Designing a nanobody against a TetR family transcriptional regulator from Parvibaculaceae

Target sequence: MALQVHRREKTRAALLKHAKRLMLRHGYEATTTQMILDATGLSKGALYHHFASKADIAEAIYAQTSREAITAAARSAARTRSPLEALRKSALAWLDQIKQPTTARVLFDLGPQALGWRRAKAIEDENSLAAMTRSLEAAMAAGEIDLPSPAITARMLNALMAEAAYLHLEFGDSTRKEVERTLTSFLNALPRPK

Starting nanobody, numbered sequentially along the chain: QVQLVESGGGLVQAGGSLRLSCAVSGRITSNNALGWFRQAPGKEREFVAGIYWSLKLSYVADSAKGRFTISRDNAKNSVYLQMDSLKPEDTALYYCAANDGSRRGVFRFSSGYDYWGQGTQVTVSS

Backbone model:
Amino acid sequence: MALQVHRREKTRAALLKHAKRLMLRHGYEATTTQMILDATGLSKGALYHHFASKADIAEAIYAQTSREAITAAARSAARTRSPLEALRKSALAWLDQIKQPTTARVLFDLGPQALGWRRAKAIEDENSLAAMTRSLEAAMAAGEIDLPSPAITARMLNALMAEAAYLHLEFGDSTRKEVERTLTSFLNALPRPK
Amino acid sequence: QVQLVESGGGLVQAGGSLRLSCAVSGRITSNNALGWFRQAPGKEREFVAGIYWSLKLSYVADSAKGRFTISRDNAKNSVYLQMDSLKPEDTALYYCAANDGSRRGVFRFSSGYDYWGQGTQVTVSS
């Protein structure tokens, strides 16, 4: 009865897993819908019940990979009592998540190829700004900071972290310590309650 | 609109050297990244080296580290790839690429680039 919903979710998950593997191996353009059908054993009709296009499949892979990286980073700070320190730790852990080769390839290569720059950025921003805003609001509620606009600060920190990700992916560990110091300095400079 | 013209390719014996040039015409901003990629027949295009136009930050791929050097000449509006200790596996069509400067991409990935030259052939004989 509720097993049909569970079976549809298992089929969708298997489809995304195989499509991701193929797209990482062959590239987005070279991966055909037929290759995905062959790998999954699905009929054309069954595949199209889940996704209208190859681009929709790639969007789902992108969004899932982005959420997984953010979730894993947040988990690394779960024992941290200070919300502001938890934000700092999770932001740095997120850099570690996105440097994993398959994660980096999905978020910064496959996604932009399949979705274009604007759509990939919009999906990433939806996930990251929501998480950043909630973290800043928690730090305000705990009395650690006093921001006129947590939403504006979240956007500025999000832009900082996006550049940190690019530098880390481009230059590796050689820039990591300066990125950590810069993030820490920004957070330490946030307005305090009087 | 940025245009890229590669030159300096050719046939060279293993252990030899070549210097590839990429002449850049059109509008260049401080956000521009320039990269060298190569593609052997039947293979995907692969990153070789990259540099920011306004910064002296550059990177050379592990397969070419210690053998290749990327540099720029602002006066000539050009980027160079000095290739030393060439090996037969370096044989490929070499492309210069640039982003449009309006957005940030990762210069190690081809999707970070908006403009591509036609390529210059490098052939390394044993």

All structures and binding effects here come from computation, not from measurement.

1. The first candidate has two mutations in the nanobody's CDR3 loop, arginine 103 to lysine and arginine 108 to glycine. Arg103 rests against the target's Trp117, while Arg108 hydrogen-bonds to the backbone of the target's Leu169 and Glu170. Predicted binding is worse than that of the starting design, which remains the baseline, or best design so far. No reliable bound structure emerges. Glycine has no side chain to make those bonds, but either mutation could be responsible.

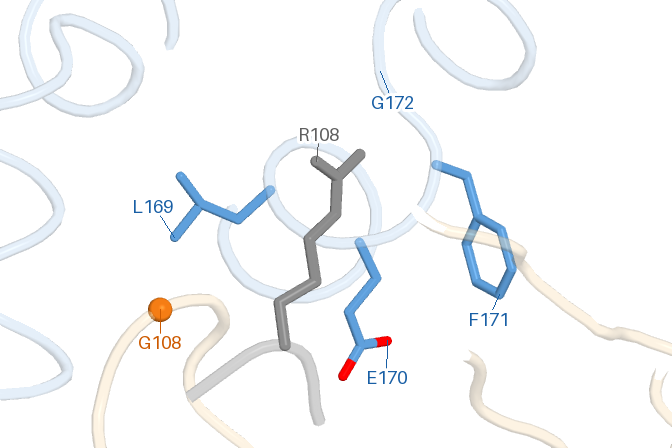
Arginine 108 to glycine, overlaid on the earlier pose near target Leu169, Glu170 and Phe171, with the old side chain gray, the new one orange and the target blue. Only one of the repeated predictions is pictured each time, with dashes for its possible hydrogen bonds; the discussion ignores those that don't recur across predictions.

2. Next, arginine 103 to valine alone changes the contact with the target's Trp117. The predicted effect on binding is unfavorable, and the baseline stands. The nanobody's placement becomes uncertain. Arginine can lay its long chain and flat, charged tip along an aromatic ring, and valine is probably too short to substitute.

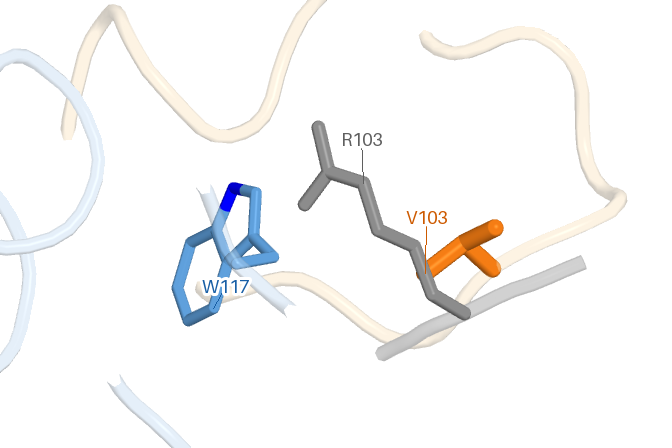
Arginine 103 to valine, with target Trp117.

3. Serine 111 to proline replaces a CDR3 residue that hydrogen-bonds to the target's Asp109 and the backbone of its Phe108. This is predicted to make a better binder, and the candidate becomes the baseline. Pro111 sits against the target's Asp109 and Pro112. Serine's hydrogen bonds disappear, as does a backbone hydrogen bond between the nanobody's Arg104 and the target's Tyr166. Proline's ring may more than compensate by fitting the surface and stiffening the loop.

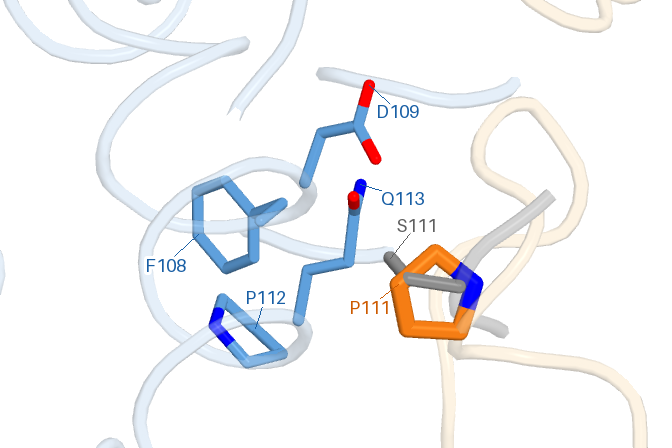
Serine 111 to proline, with target Phe108, Asp109, Pro112 and Gln113.

4. This candidate pairs leucine 57 to isoleucine in CDR2 with phenylalanine 107 to lysine in CDR3. Both original residues touch the target's Phe171, and Phe107 also meets the target's Glu170 through packing and a backbone hydrogen bond. If you make both mutations, predicted binding goes down sharply, so neither is kept. No dependable complex is found. Trading an aromatic ring for a charge is the more drastic change, though the pair cannot prove it is the cause.

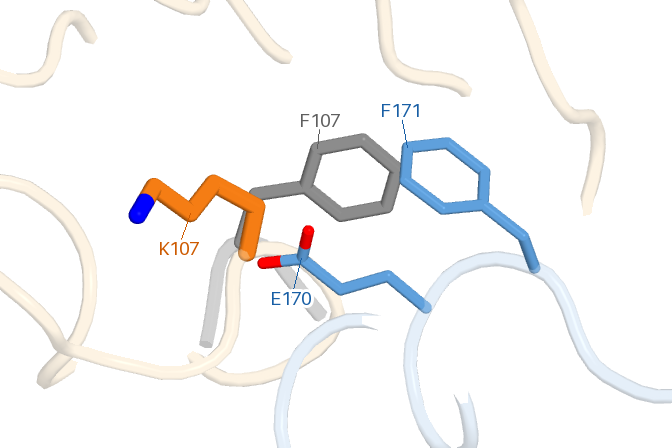
Phenylalanine 107 to lysine, with target Glu170 and Phe171.

5. Phenylalanine 107 to threonine alters only the ring lying against the target's Glu170 and Phe171. Binding is expected to decrease greatly, and the baseline is unchanged. The model cannot settle on a binding position. A small polar side chain probably cannot cover the surface that phenylalanine does.

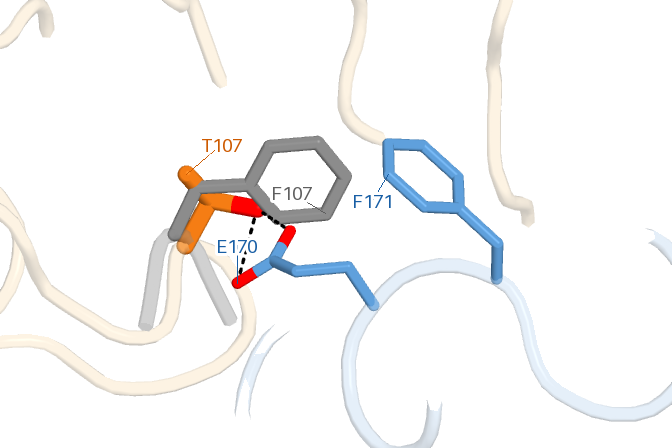
Phenylalanine 107 to threonine, with target Glu170 and Phe171.

6. Phenylalanine 107 to histidine puts a smaller, polar ring at the same contact with the target's Glu170 and Phe171. Modelled binding is worse than the baseline's, and the mutation is dropped. His107 keeps the backbone hydrogen bond and adds another hydrogen bond to Glu170, but loses Phe171. The nanobody's Arg103 leaves the target's Trp117 for its Glu163, Tyr166 and Glu170, while the neighboring Arg104 loses Glu163 and Tyr166. A ring seems to preserve docking better than threonine does, but the added bond apparently cannot repay the lost packing and rearrangement.

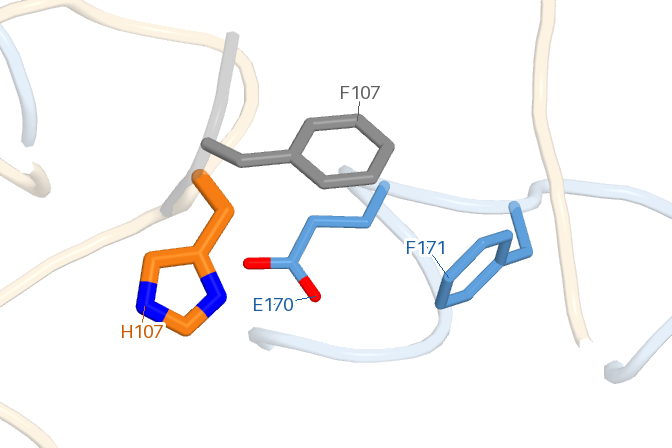
Phenylalanine 107 to histidine, with target Glu170 and Phe171.

7. Tyrosine 52 to phenylalanine comes together with arginine 103 to isoleucine. Tyr52, in CDR2, hydrogen-bonds to the target's Glu170 and touches its Phe171, while Arg103 meets its Trp117. The computed effect is strongly unfavorable, and both are discarded. The bound arrangement is unresolved. Phenylalanine lacks tyrosine's hydroxyl, and isoleucine resembles the valine of candidate 2, so both may contribute.

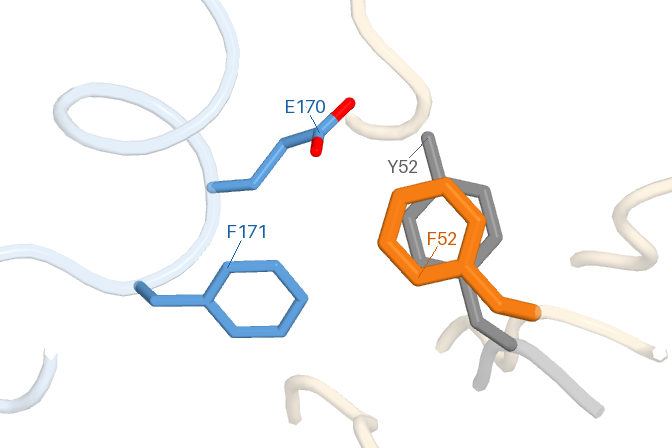
Tyrosine 52 to phenylalanine, with target Glu170 and Phe171.

8. Phenylalanine 109 to isoleucine changes a CDR3 residue nestled among the target's Ala104, Arg105, Phe108 and Asp109. This is predicted to leave a much poorer binder, so Phe109 stays. There is no trustworthy structure to inspect. Since isoleucine is also hydrophobic, this patch of helix probably needs the size and flat shape of a ring.

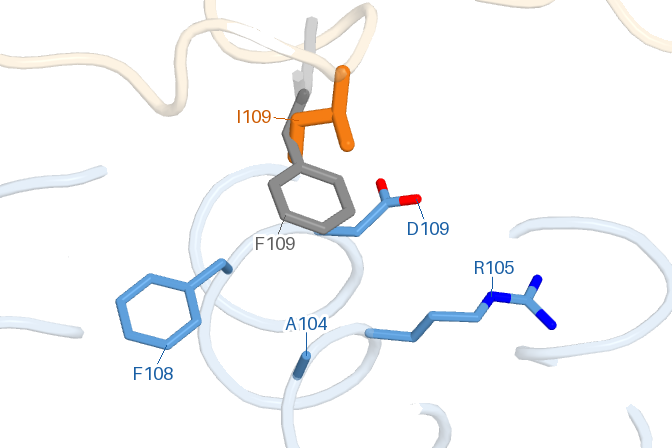
Phenylalanine 109 to isoleucine, with target Ala104, Arg105, Phe108 and Asp109.

9. Proline 111 to glycine removes the ring beside the target's Asp109 and Pro112. Predicted binding goes down, and proline is retained. The docking becomes ambiguous. Glycine offers neither proline's packing nor serine's hydroxyl, and its flexibility may loosen the loop.

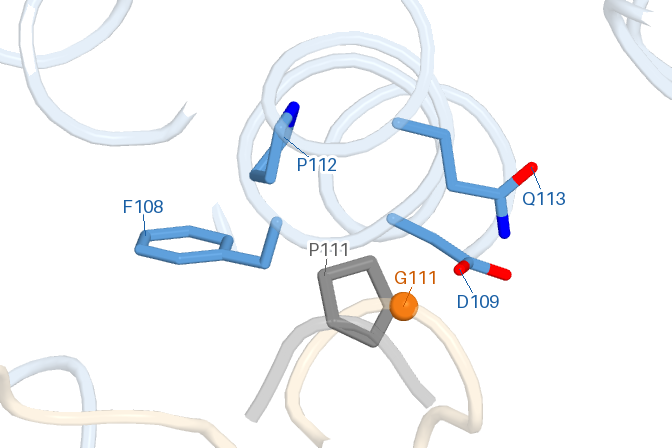
Proline 111 to glycine, with target Phe108, Asp109, Pro112 and Gln113.

10. Asparagine 32 to serine in CDR1 is combined with tyrosine 59 to aspartate in CDR2. Asn32 has no lasting contact with the target, and Tyr59 only grazes the target's Glu170. Binding is expected to increase greatly, and both mutations enter the baseline. Ser32 still makes no steady contact, while Asp59 now touches the target's Phe171. These contacts do little to explain so large a gain, and neither mutation can be credited alone.

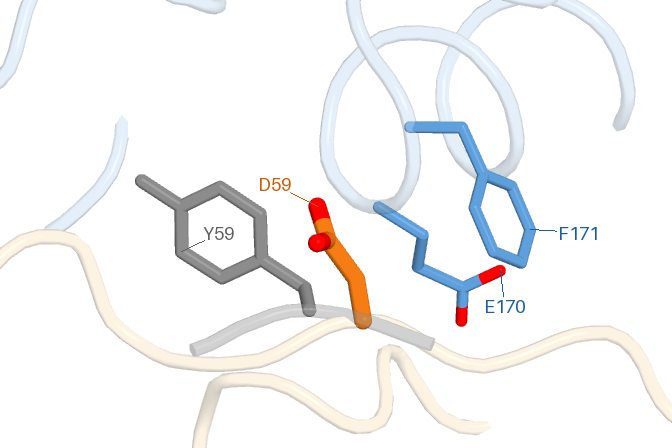
Tyrosine 59 to aspartate, with target Glu170 and Phe171.

11. Serine 58 to isoleucine enlarges a CDR2 residue that just brushes the target's Phe171. Predicted binding is far worse than that of the baseline, which keeps Ser58. No convincing complex results. So slight a contact does not explain the loss, but extra bulk may crowd the interface or distort the loop.

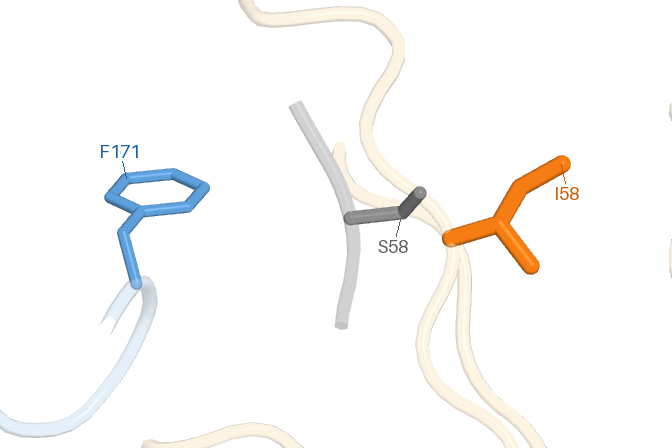
Serine 58 to isoleucine, with target Phe171.

12. Tyrosine 52 to glutamine changes the residue that hydrogen-bonds to the target's Glu170 and lies against its Phe171. The predicted effect is favorable, making this the new baseline. Gln52 preserves both interactions, although the nanobody's Asp59 loses contact with Phe171 and its Val106 with Glu170. A ring is evidently dispensable here. The contacts do not explain the gain, but a slimmer, flexible hydrogen-bond donor may fit more easily.

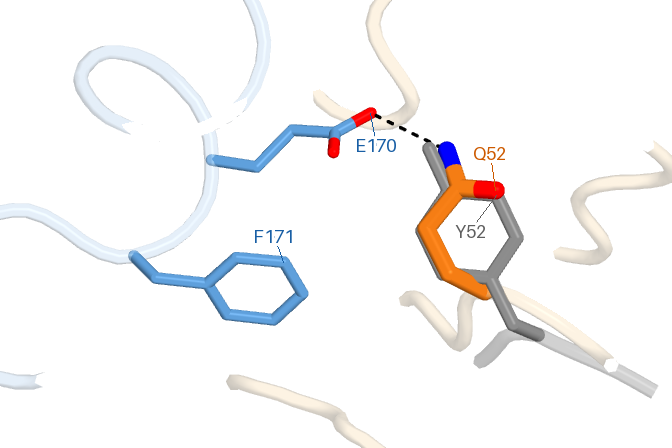
Tyrosine 52 to glutamine, with target Glu170 and Phe171.

13. Serine 58 to tyrosine places an aromatic side chain at the glancing contact with the target's Phe171. The nanobody is predicted to become a much poorer binder, and the mutation is set aside. Its position on the target is unclear. Isoleucine and tyrosine differ in chemistry but are both much larger than serine, which suggests limited room.

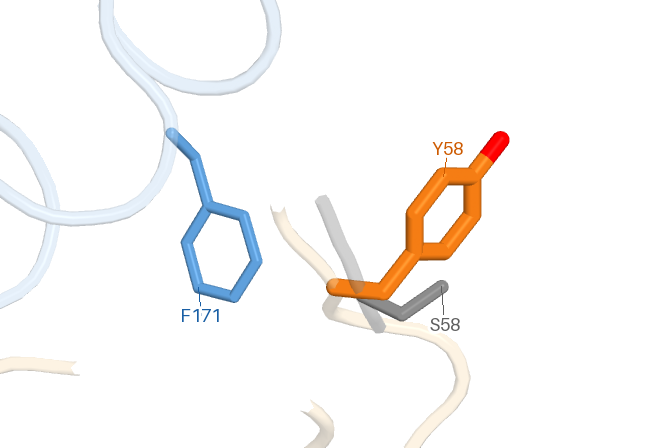
Serine 58 to tyrosine, overlaid on the earlier pose, with target Phe171.

14. Valine 106 to arginine and phenylalanine 107 to glycine change adjacent CDR3 residues. Val106 fits against the target's Phe108, Tyr166 and Leu169, and Phe107 against its Glu170 and Phe171. Computed binding drops steeply, and the baseline holds. No well-defined complex remains. A charge in a hydrophobic patch and a missing ring are both plausible causes, which this candidate cannot separate.

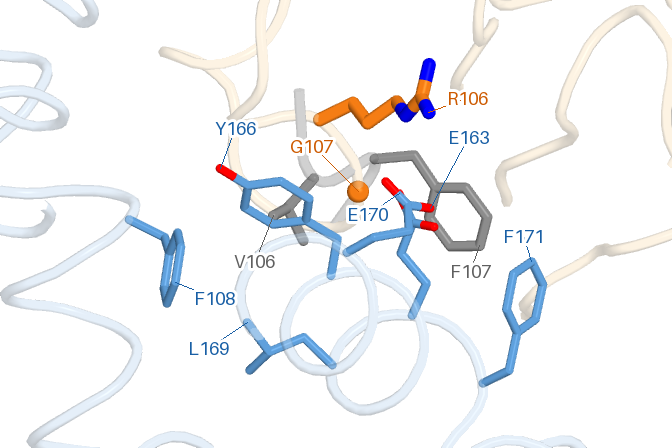
Valine 106 to arginine and phenylalanine 107 to glycine, overlaid on the earlier pose, with target Phe108, Tyr166, Leu169, Glu170 and Phe171.

15. Phenylalanine 107 to lysine is now paired with phenylalanine 109 to valine. In this baseline, Phe107 touches the target's Glu170 and Phe171, and Phe109 its Ala104, Phe108 and Asp109. Binding is expected to decrease markedly, so neither mutation goes forward. The model finds no secure placement. The damage cannot be apportioned, but it agrees with candidates 5 and 8, where losing either ring is costly.

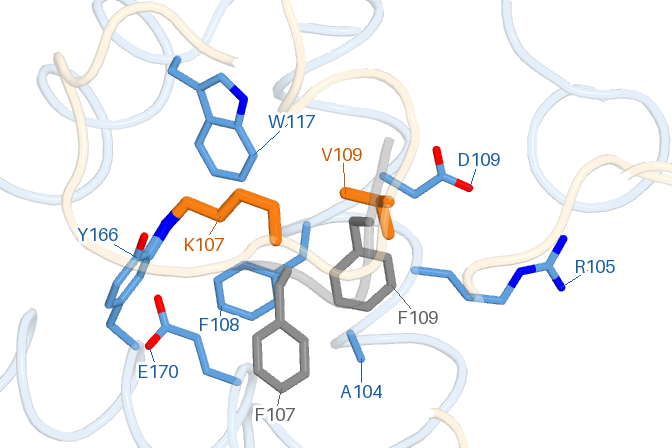
Phenylalanine 107 to lysine and phenylalanine 109 to valine, with target Ala104, Phe108, Asp109 and Glu170.

16. Arginine 103 to alanine trims the side chain lying against the target's Trp117 to a methyl group. Modelled binding is far worse than the baseline's, and Arg103 stays. The complex cannot be placed reliably. As with valine, the likely problem is the loss of arginine's reach and flat, charged tip.

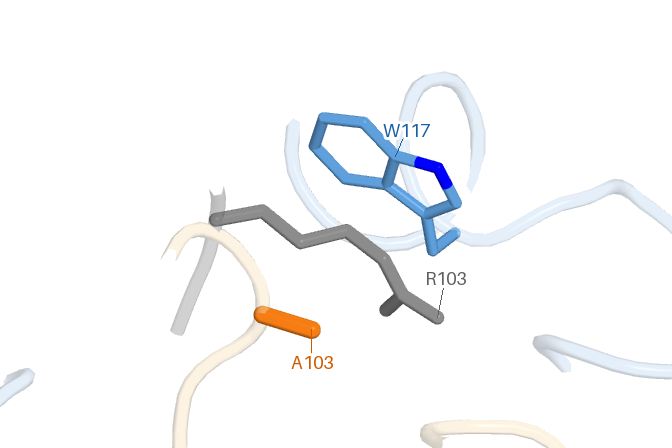
Arginine 103 to alanine, overlaid on the earlier pose, with target Trp117.

The best design overall is candidate 12, which carries asparagine 32 to serine, tyrosine 52 to glutamine, tyrosine 59 to aspartate and serine 111 to proline. It is predicted to bind far better than the starting nanobody, with a confidently modelled interface.

Final sequence: QVQLVESGGGLVQAGGSLRLSCAVSGRITSNSALGWFRQAPGKEREFVAGIQWSLKLSDVADSAKGRFTISRDNAKNSVYLQMDSLKPEDTALYYCAANDGSRRGVFRFSPGYDYWGQGTQVTVSS

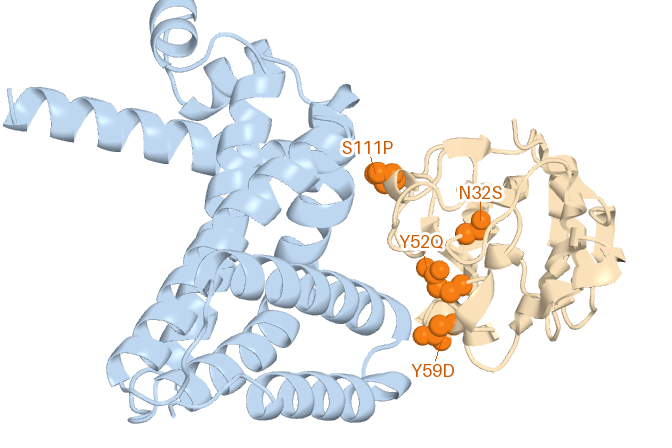
The final complex, with the target pale blue, the nanobody pale orange and side chains that differ from the start as orange spheres.

The predictions favor a binder that grips this largely helical site mainly through CDR3. They favor phenylalanine at 107, against the target's Glu170 and Phe171, and at 109, against its Ala104, Phe108 and Asp109. They also prefer arginine at 103 for the target's Trp117, and rigid proline at 111 beside its Asp109 and Pro112. The final model further uses Arg104 for salt bridges to the target's Glu163 and Glu170, Val106 and Leu57 for hydrophobic packing, and Arg108 for hydrogen bonds to the target's backbone, though none of these is tested alone.

In CDR2, the predictions favor glutamine at 52, hydrogen-bonded to the target's Glu170, and a small serine at 58. Asp59 and CDR1's Ser32 are supported only as a pair. The changes they warn against are shortening Arg103, replacing either phenylalanine with a polar or aliphatic residue, adding bulk at 58 and placing glycine at 111.